Design review of a nanobody against a DUF4258 domain protein

A phenylalanine on a beta strand is the only aromatic residue in the site considered here. The target is a DUF4258 domain-containing protein from Candidatus Kaiserbacteria, and the binder is a nanobody (VHH). All structures and binding changes described here are a computational model's predictions, not observations.

Target sequence: MKIEFTNHAQRRMRERNLSRRQLERFVSKPDSVEVSSKNSLRFLLKKRYRHRTSGKDHLLMAICERHGDVLVVVTIVDTSQIRKYS

Starting nanobody: QVQLVETGGGLVQAGGSLRLSCVASGGNFILLTMGWFRQAPGKERDFVAGINMISGDTYYQDSVKGRFTISRDNAKNTVYLQMNSLKPEDTAVYYCKARIIDFNSPRGLADVWGRGTLVTVSS

Computed backbone of the complex, before any changes:
Amino acid sequence: MKIEFTNHAQRRMRERNLSRRQLERFVSKPDSVEVSSKNSLRFLLKKRYRHRTSGKDHLLMAICERHGDVLVVVTIVDTSQIRKYS
Amino acid sequence: QVQLVETGGGLVQAGGSLRLSCVASGGNFILLTMGWFRQAPGKERDFVAGINMISGDTYYQDSVKGRFTISRDNAKNTVYLQMNSLKPEDTAVYYCKARIIDFNSPRGLADVWGRGTLVTVSS
Repeated sequence: MKIEFTNHAQRRMRERNLSRRQLERFVSKPDSVEVSSKNSLRFLLKKRYRHRTSGKDHLLMAICERHGDVLVVVTIVDTSQIRKYS
Repeated sequence: QVQLVETGGGLVQAGGSLRLSCVASGGNFILLTMGWFRQAPGKERDFVAGINMISGDTYYQDSVKGRFTISRDNAKNTVYLQMNSLKPEDTAVYYCKARIIDFNSPRGLADVWGRGTLVTVSS
């Protein structure tokens, strides 16, 4: 399975100082997955982690789509507001 | 829906080799991780080896390092366990496990187990 990132996702990763390798690790080991009832190719990955620079727990979310043998990361959200998005 | 089928078990002399295969099929899914566990008579099921199906990273129980090699073929949804220098202590039923994204389930994330394949190592 190849992983690709949209231009939007890459911009969000740069804003959050997240590398491709970090995203590949997160995508492969999510805490939870939500599959879209309206688009069977789309899913949301969630993973809680300790944000190193702030010292706080964060929730990393990735909106993804499957296109054959390619997993496309459409966008990410990295937030300390874990309860709001859990 | 999603099924794992192990093959390659059997009887082998100590010092010999076997290659196990596990094929995932059925439904619409993405494999996240796959691995092998084993259960000897009267014992709990123990981790043997695992592979991240996305990154290719591998993990091994200490007792099998250097003797066992896990590998993948993503195009075939298959994982392999090459077992070399087999010992009587390796005698067990070997189970394949996968963690998947299941697009036919709203929960999405699932663990799937195979039925197992018996490996017997005679001294």

Numbering runs sequentially along each chain, without an antibody scheme. At the start, the binder's Ile30 in CDR1 and Ile101 and Phe103 in CDR3 gather around that phenylalanine, target Phe43. CDR2 meets a target helix, where binder Asn52 hydrogen-bonds to target Ser28. Each step makes substitutions in the parent, meaning the best design so far, and is compared with it.

The first step changes Phe103 to His in CDR3. The phenylalanine lies against target Val35, Leu41, Phe43 and Arg66. The predicted verdict is strongly destabilizing for binding, and the parent stays. No reliable pose emerges, so new contacts cannot be read. A polar imidazole is probably a poor partner for this largely hydrophobic patch.

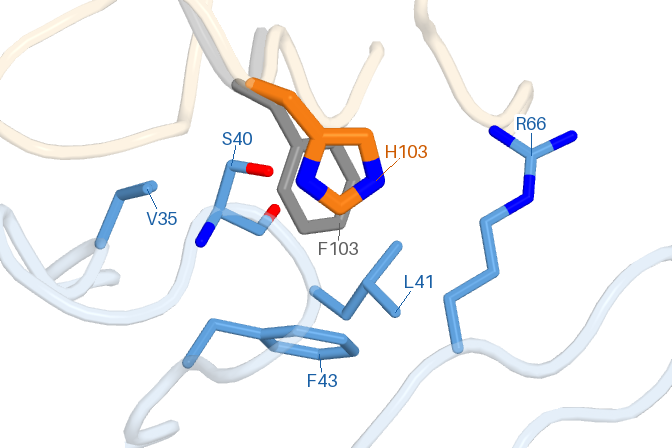
Phe103 to His, overlaid on the parent's pose near target Val35, Leu41, Phe43 and Arg66, with the old side chain gray, the new one orange and the target blue. In every panel, a dashed line is a polar contact in that particular model; the text counts only contacts that most of the models share.

The next step combines Ser55 to Asn in CDR2 with Asp102 to Asn, Pro106 to Arg and Asp111 to Asn in CDR3. Ser55 and Asp111 have no stable contact, Asp102 grazes target Val35, and Pro106 brushes target Val33, Glu34 and Val35. This form is predicted to grip the target more tightly and becomes the parent. Asn55 now rests on target Glu24, and Arg106 makes a backbone-to-backbone hydrogen bond with target Val35, while the other two positions stay peripheral. Replacing proline frees a backbone NH, which may help the loop pair with the strand, but no single substitution can take the credit.

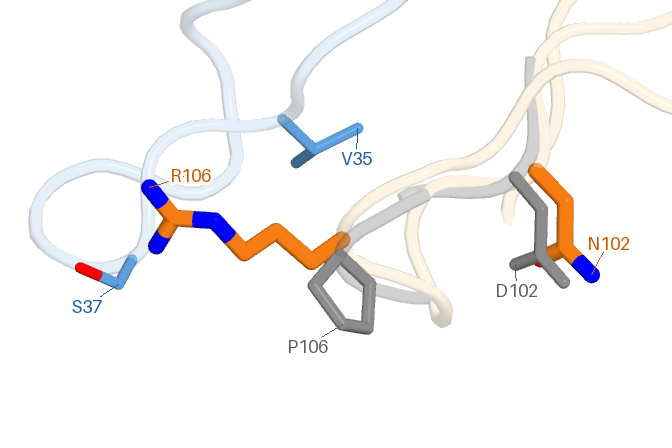
Pro106 to Arg and Asp102 to Asn, with target Val35 and Ser37.

Thr33 to Ser alters a CDR1 residue that only skims target Ser28. The variant is expected to bind about as well as the parent, which is retained. Ser33 has no lasting contact, and binder Gly108 gains a backbone hydrogen bond with target Val33. The threonine methyl seems to contribute little.

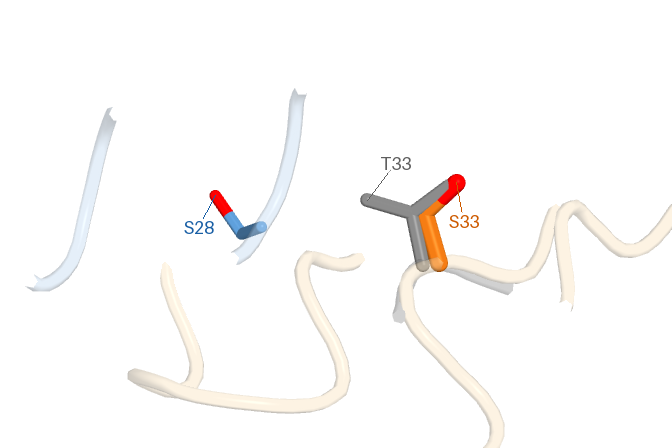
Thr33 to Ser, with target Ser28.

Another step brings together Phe29 to Tyr and Ile30 to Gln in CDR1, and Met53 to Lys and Ile54 to Lys in CDR2. Phe29 hydrogen-bonds through its backbone to target Arg66, and Ile30 contacts target Met1, Phe43 and Arg66. Met53 grazes target Met1, while Ile54 sits against target Met1, Ile3 and Ser28. The set is computed to be severely destabilizing for binding and is dropped. It yields no dependable pose. Making both isoleucines polar plausibly strips away hydrophobic packing, though the individual effects cannot be separated.

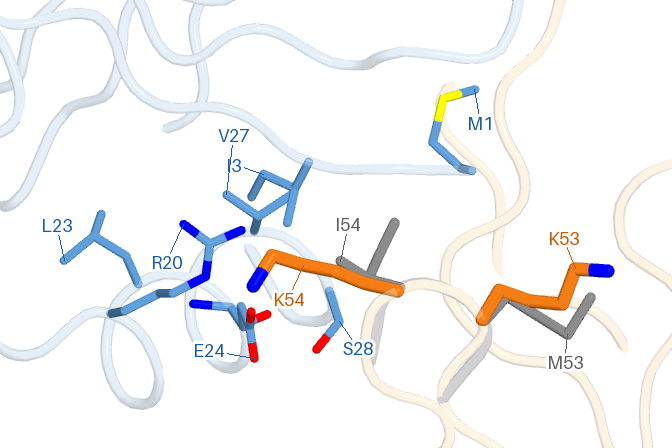
Ile54 to Lys and Met53 to Lys, overlaid on the parent's pose near target Met1, Ile3, Glu24, Val27 and Ser28.

Ile30 to Leu rearranges the branching of the CDR1 side chain that touches target Met1, Phe43 and Arg66. The leucine form is expected to hold the target about as tightly, so the parent stands. Leu30 keeps only Met1. Binder Ile54 loses target Met1 and binder Asn55 loses target Glu24, while the bond from binder Gly108 to target Val33 appears. The contacts suggest a net loss and do not explain the tie.

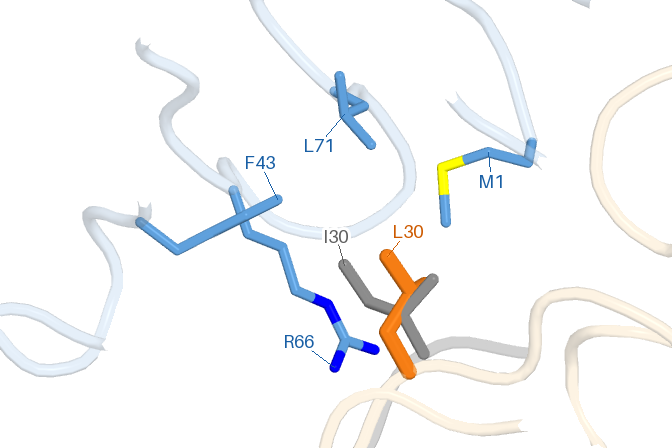
Ile30 to Leu, with target Met1, Phe43, Arg66 and Leu71.

The following step makes Leu32 to Asn in CDR1, Met53 to Trp in CDR2, and Phe103 to Met and Arg106 to Val in CDR3. In the parent, Leu32 lies on target Ser28 and Pro30, and Met53 brushes target Met1. Phe103 covers target Val35, Leu41 and Phe43, and Arg106 has its backbone bond to target Val35. The variant is predicted to bind far less avidly and is discarded. It cannot be placed on the target with confidence. Lost hydrophobic contact at position 32 or added bulk at position 53 could contribute, but neither is tested alone.

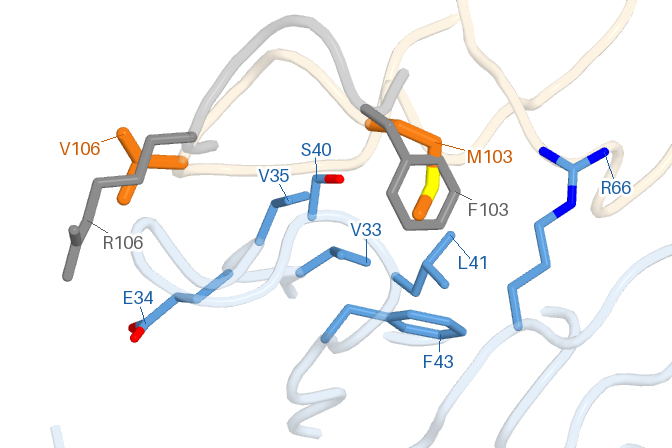
Phe103 to Met and Arg106 to Val, overlaid on the parent's pose near target Val33, Glu34, Val35, Leu41 and Phe43.

Arg107 to Lys keeps the positive charge of a CDR3 residue in glancing contact with target Val33. The prediction is neutral for binding, and arginine stays. Lys107 is just as marginal. Binder Arg99 gains a hydrogen bond to the backbone of target Pro30, and binder Gly108 one to target Val33. Meanwhile binder Asn55 leaves target Glu24, and the salt bridge from binder Asp57 to target Arg21 disappears. These shifts may roughly cancel.

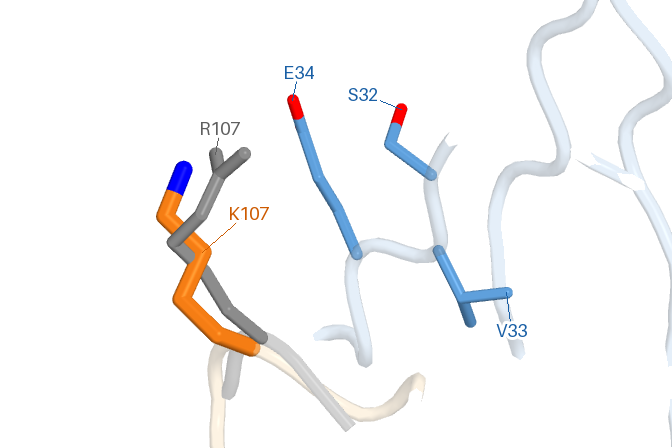
Arg107 to Lys, with target Ser32, Val33 and Glu34.

Ile101 to Phe puts a ring in CDR3 where the isoleucine nestles against target Val33 and Phe43. This form is predicted to grip far less tightly and is set aside. No trustworthy pose is found. The space beside the target's phenylalanine probably suits a compact branched side chain better than a rigid ring.

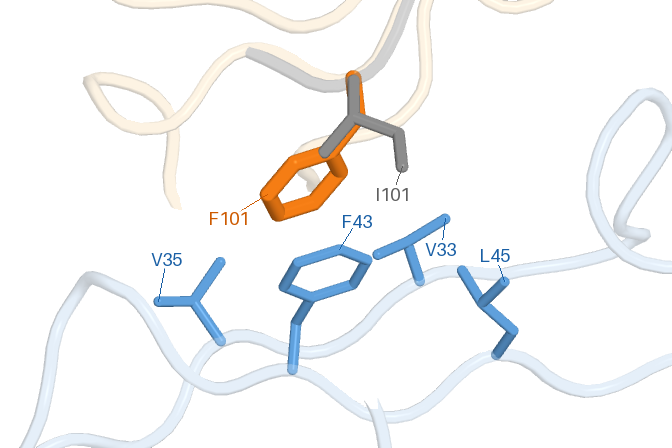
Ile101 to Phe, with target Val33, Val35, Phe43 and Leu45.

Ser105 to Leu replaces a CDR3 residue that lightly touches target Val35. The variant is predicted to bind more avidly and becomes the parent. Leu105 still only grazes Val35, but binder Arg107 now forms a salt bridge with target Glu34. The benefit may be indirect, through the shape of the loop, since the leucine's own contacts do not account for it.

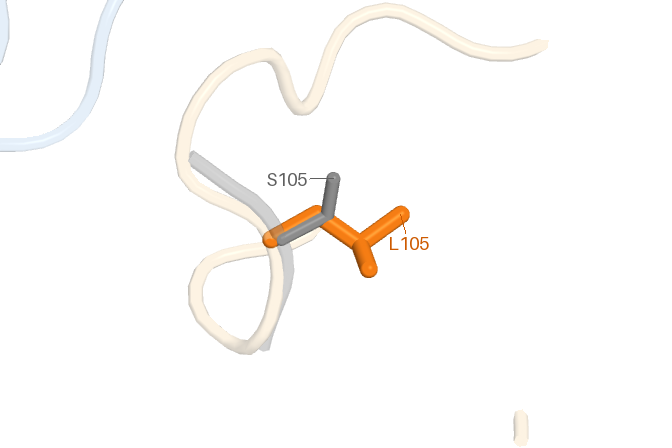
Ser105 to Leu, with no target residue near enough to be drawn.

Phe103 to Tyr adds a hydroxyl to the CDR3 ring, which in this parent contacts target Val35, Phe43 and Arg66. The computed verdict is neutral for binding, and the parent is kept. Tyr103 lies against target Val35, Ser40, Leu41 and Arg66 and hydrogen-bonds to Arg66, but no longer rests on Phe43. Binder Asn28 loses its own hydrogen bond to that arginine, so one bond appears to be traded for another. Unlike histidine, tyrosine keeps a benzene ring, which may explain why it is tolerated.

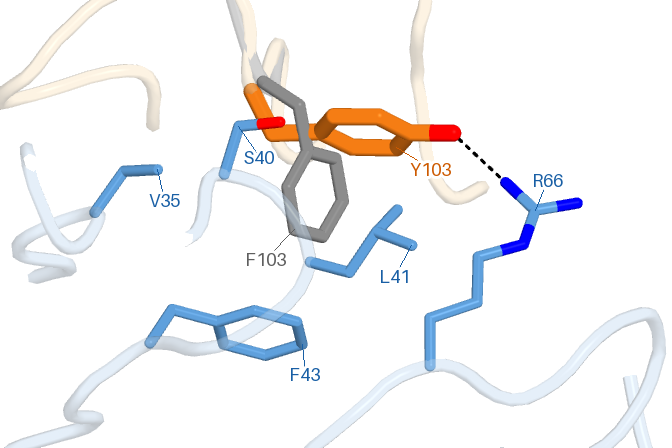
Phe103 to Tyr, with target Val35, Ser40, Leu41, Phe43 and Arg66.

Ile101 to Leu changes the shape, but not the size, of the CDR3 side chain on target Val33 and Phe43. The leucine form is modelled as gripping less tightly and is not kept. Leu101 retains both contacts and reaches target Leu45, and binder Arg106 settles on target Glu34. However, binder Ile30 comes off target Phe43, and the salt bridge from binder Arg107 to target Glu34 breaks. Isoleucine's branch close to the backbone seems to fit here in a way that equal hydrophobicity cannot replace.

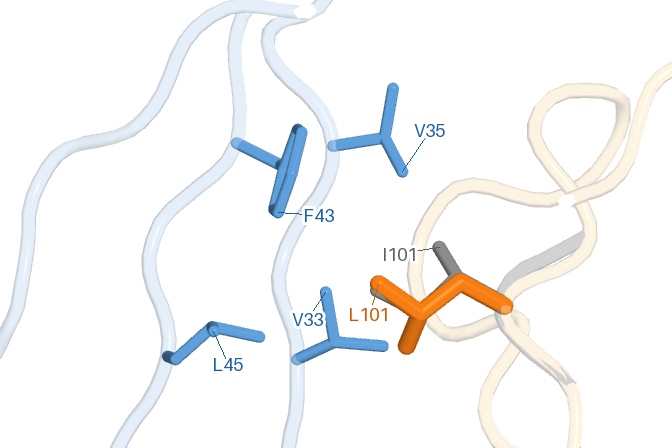
Ile101 to Leu, with target Val33, Val35, Phe43 and Leu45.

The next step joins Thr33 to Ile and Met34 to Val in CDR1 with Ile100 to Leu and Leu105 to Thr in CDR3. Thr33 skims target Ser28, Leu105 skims target Val35, and the other two make no stable contact. The variant is expected to bind about as well as the parent, and none of these substitutions is carried forward. Ile33 reaches target Lys29, the other three remain peripheral, and binder Gly108 bonds to the backbone of target Val33. Binder Ile30, Asn55 and Arg107 lose target Phe43, Glu24 and Glu34, respectively. These edge positions appear permissive, although opposing effects could be hidden within the set.

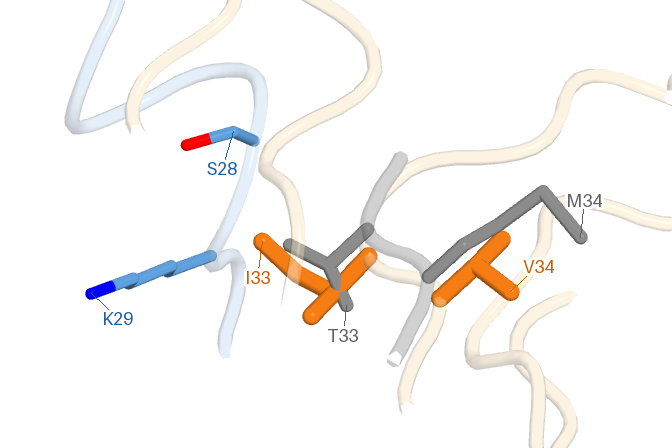
Thr33 to Ile and Met34 to Val, with target Ser28 and Lys29.

Ile101 to Trp places the largest side chain at the CDR3 position that contacts target Val33 and Phe43. It is predicted to be strongly destabilizing for binding, and isoleucine remains. No credible pose results. Together with phenylalanine and leucine, this points to a snug space that is sensitive to both size and shape.

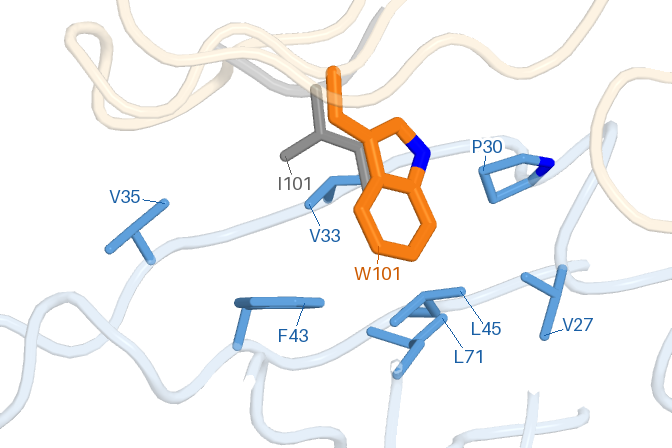
Ile101 to Trp, with target Val27, Pro30, Val33, Val35, Phe43, Leu45 and Leu71.

Phe103 to Leu removes the CDR3 ring that lies on target Val35, Phe43 and Arg66. This form is predicted to grip more tightly and becomes the parent. Leu103 keeps Val35 and Phe43. Binder Ile30 gains target Leu71, and binder Ile54 trades target Met1 for Glu24 and Val27. The hydrogen bond from binder Asn28 to target Arg66 is lost, as is the salt bridge from binder Arg107 to target Glu34. A smaller side chain that stays nonpolar, as histidine does not, may let the other loops seat more closely.

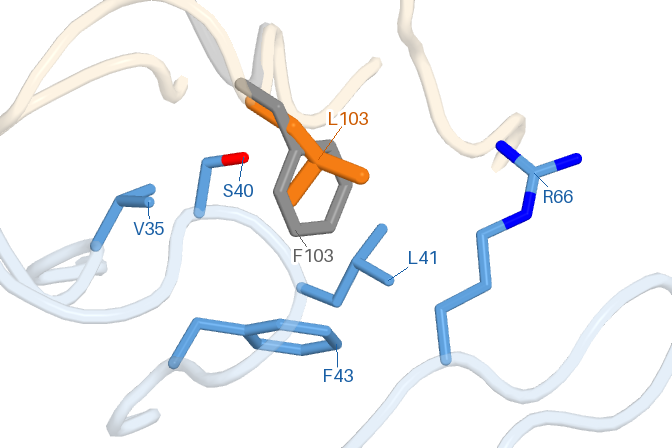
Phe103 to Leu, with target Val35, Ser40, Leu41, Phe43 and Arg66.

Ile54 to Tyr enlarges the CDR2 residue that now rests on target Ile3, Glu24, Val27 and Ser28. The variant is computed to bind much less avidly, so the parent holds. Tyr54 keeps Val27 and Ser28 but exchanges the others for target Met1 and Leu71. Binder Ile30 loses that same Leu71, and binder Asn55 loses target Glu24. The ring seems to intrude on its neighbor's place and disturb the fit against the helix.

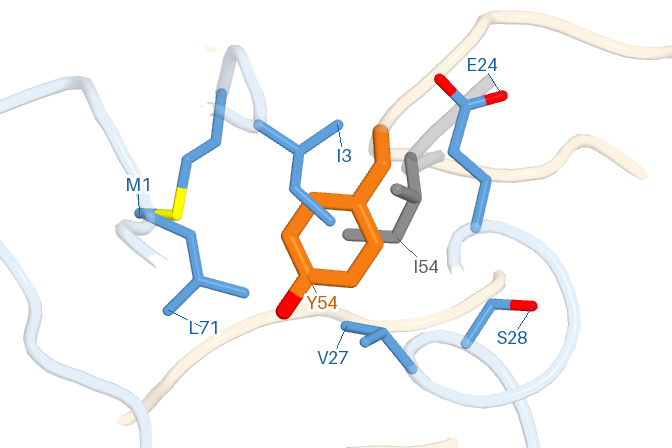
Ile54 to Tyr, with target Met1, Ile3, Glu24, Val27, Ser28 and Leu71.

Met34 to Val, now made alone, changes a CDR1 residue with no regular target contact. The computed effect is neutral for binding, and methionine stays. Val34 also remains clear of the target, although binder Asn28 recovers its hydrogen bond to target Arg66. That bond seems to carry little weight.

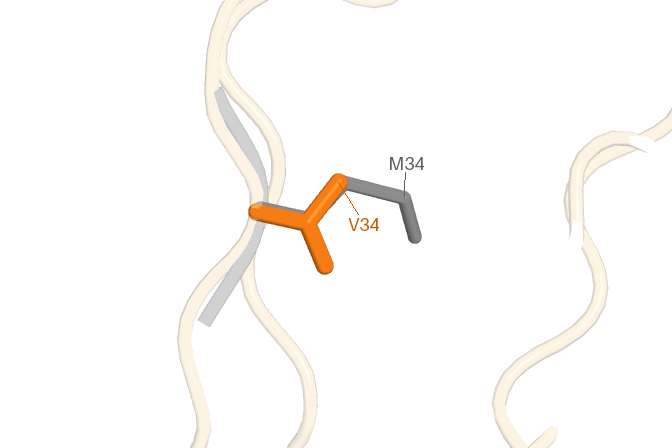
Met34 to Val, with no target residue close enough to show.

A further step combines Asn28 to Trp and Phe29 to Tyr in CDR1 with Asn52 to Thr and Asp57 to Thr in CDR2. Asn28 brushes target Ser40, Leu41 and Arg66, and the Phe29 backbone bonds to that arginine. Asn52 hydrogen-bonds to target Ser28, and Asp57 pairs with target Arg21. This form is expected to grip far less tightly and is dropped. Its pose cannot be assigned reliably. Disrupting the polar links of CDR2 and adding bulk to CDR1 are both plausible causes. Phe29 to Tyr appears in two unfavorable sets but never alone, so its role stays open.

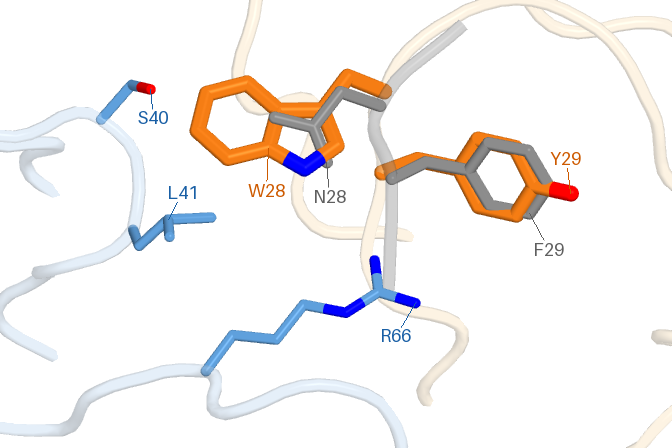
Asn28 to Trp and Phe29 to Tyr, overlaid on the parent's pose near target Ser40, Leu41 and Arg66.

The best design overall is the parent produced by Phe103 to Leu. It also carries Ser55 to Asn, Asp102 to Asn, Ser105 to Leu, Pro106 to Arg and Asp111 to Asn. Its predicted binding is far better than that of the start, and its interface is modelled with confidence.

Final nanobody: QVQLVETGGGLVQAGGSLRLSCVASGGNFILLTMGWFRQAPGKERDFVAGINMINGDTYYQDSVKGRFTISRDNAKNTVYLQMNSLKPEDTAVYYCKARIINLNLRRGLANVWGRGTLVTVSS

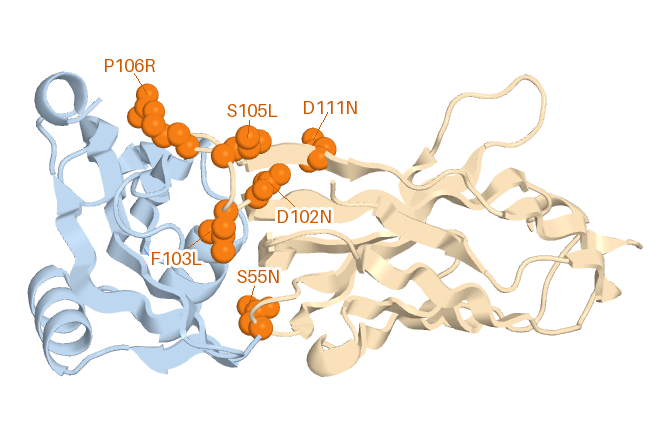
The final complex, with the target pale blue, the binder pale orange and side chains that differ from the start as orange spheres.

For this target, the predictions favor compact aliphatic side chains around its Phe43 and along the neighboring helix. Binder position 101, against target Val33 and Phe43, prefers isoleucine to every alternative tried. Position 103, against target Val35 and Phe43, does best with leucine and tolerates phenylalanine or tyrosine. Position 54 favors isoleucine over tyrosine against target Ile3, Glu24, Val27 and Ser28, while position 30 accepts isoleucine or leucine. Binder Leu32 and Leu109 extend the nonpolar contact over target Pro30.

Around this core, the favored design bonds the backbones of binder Phe29 and Arg106 to target Arg66 and Val35, respectively. It also pairs binder Asn52 with target Ser28, Asn55 with target Glu24, and Asp57 with target Arg21, though none of these positions is tested alone. Leucine is favored over serine at binder position 105, while positions 33, 34 and 107 tolerate conservative substitutions. The predictions argue against aromatic rings at position 101, tyrosine at 54, histidine at 103 and, less certainly, polar replacements for the binder's Ile30, Leu32 and Ile54.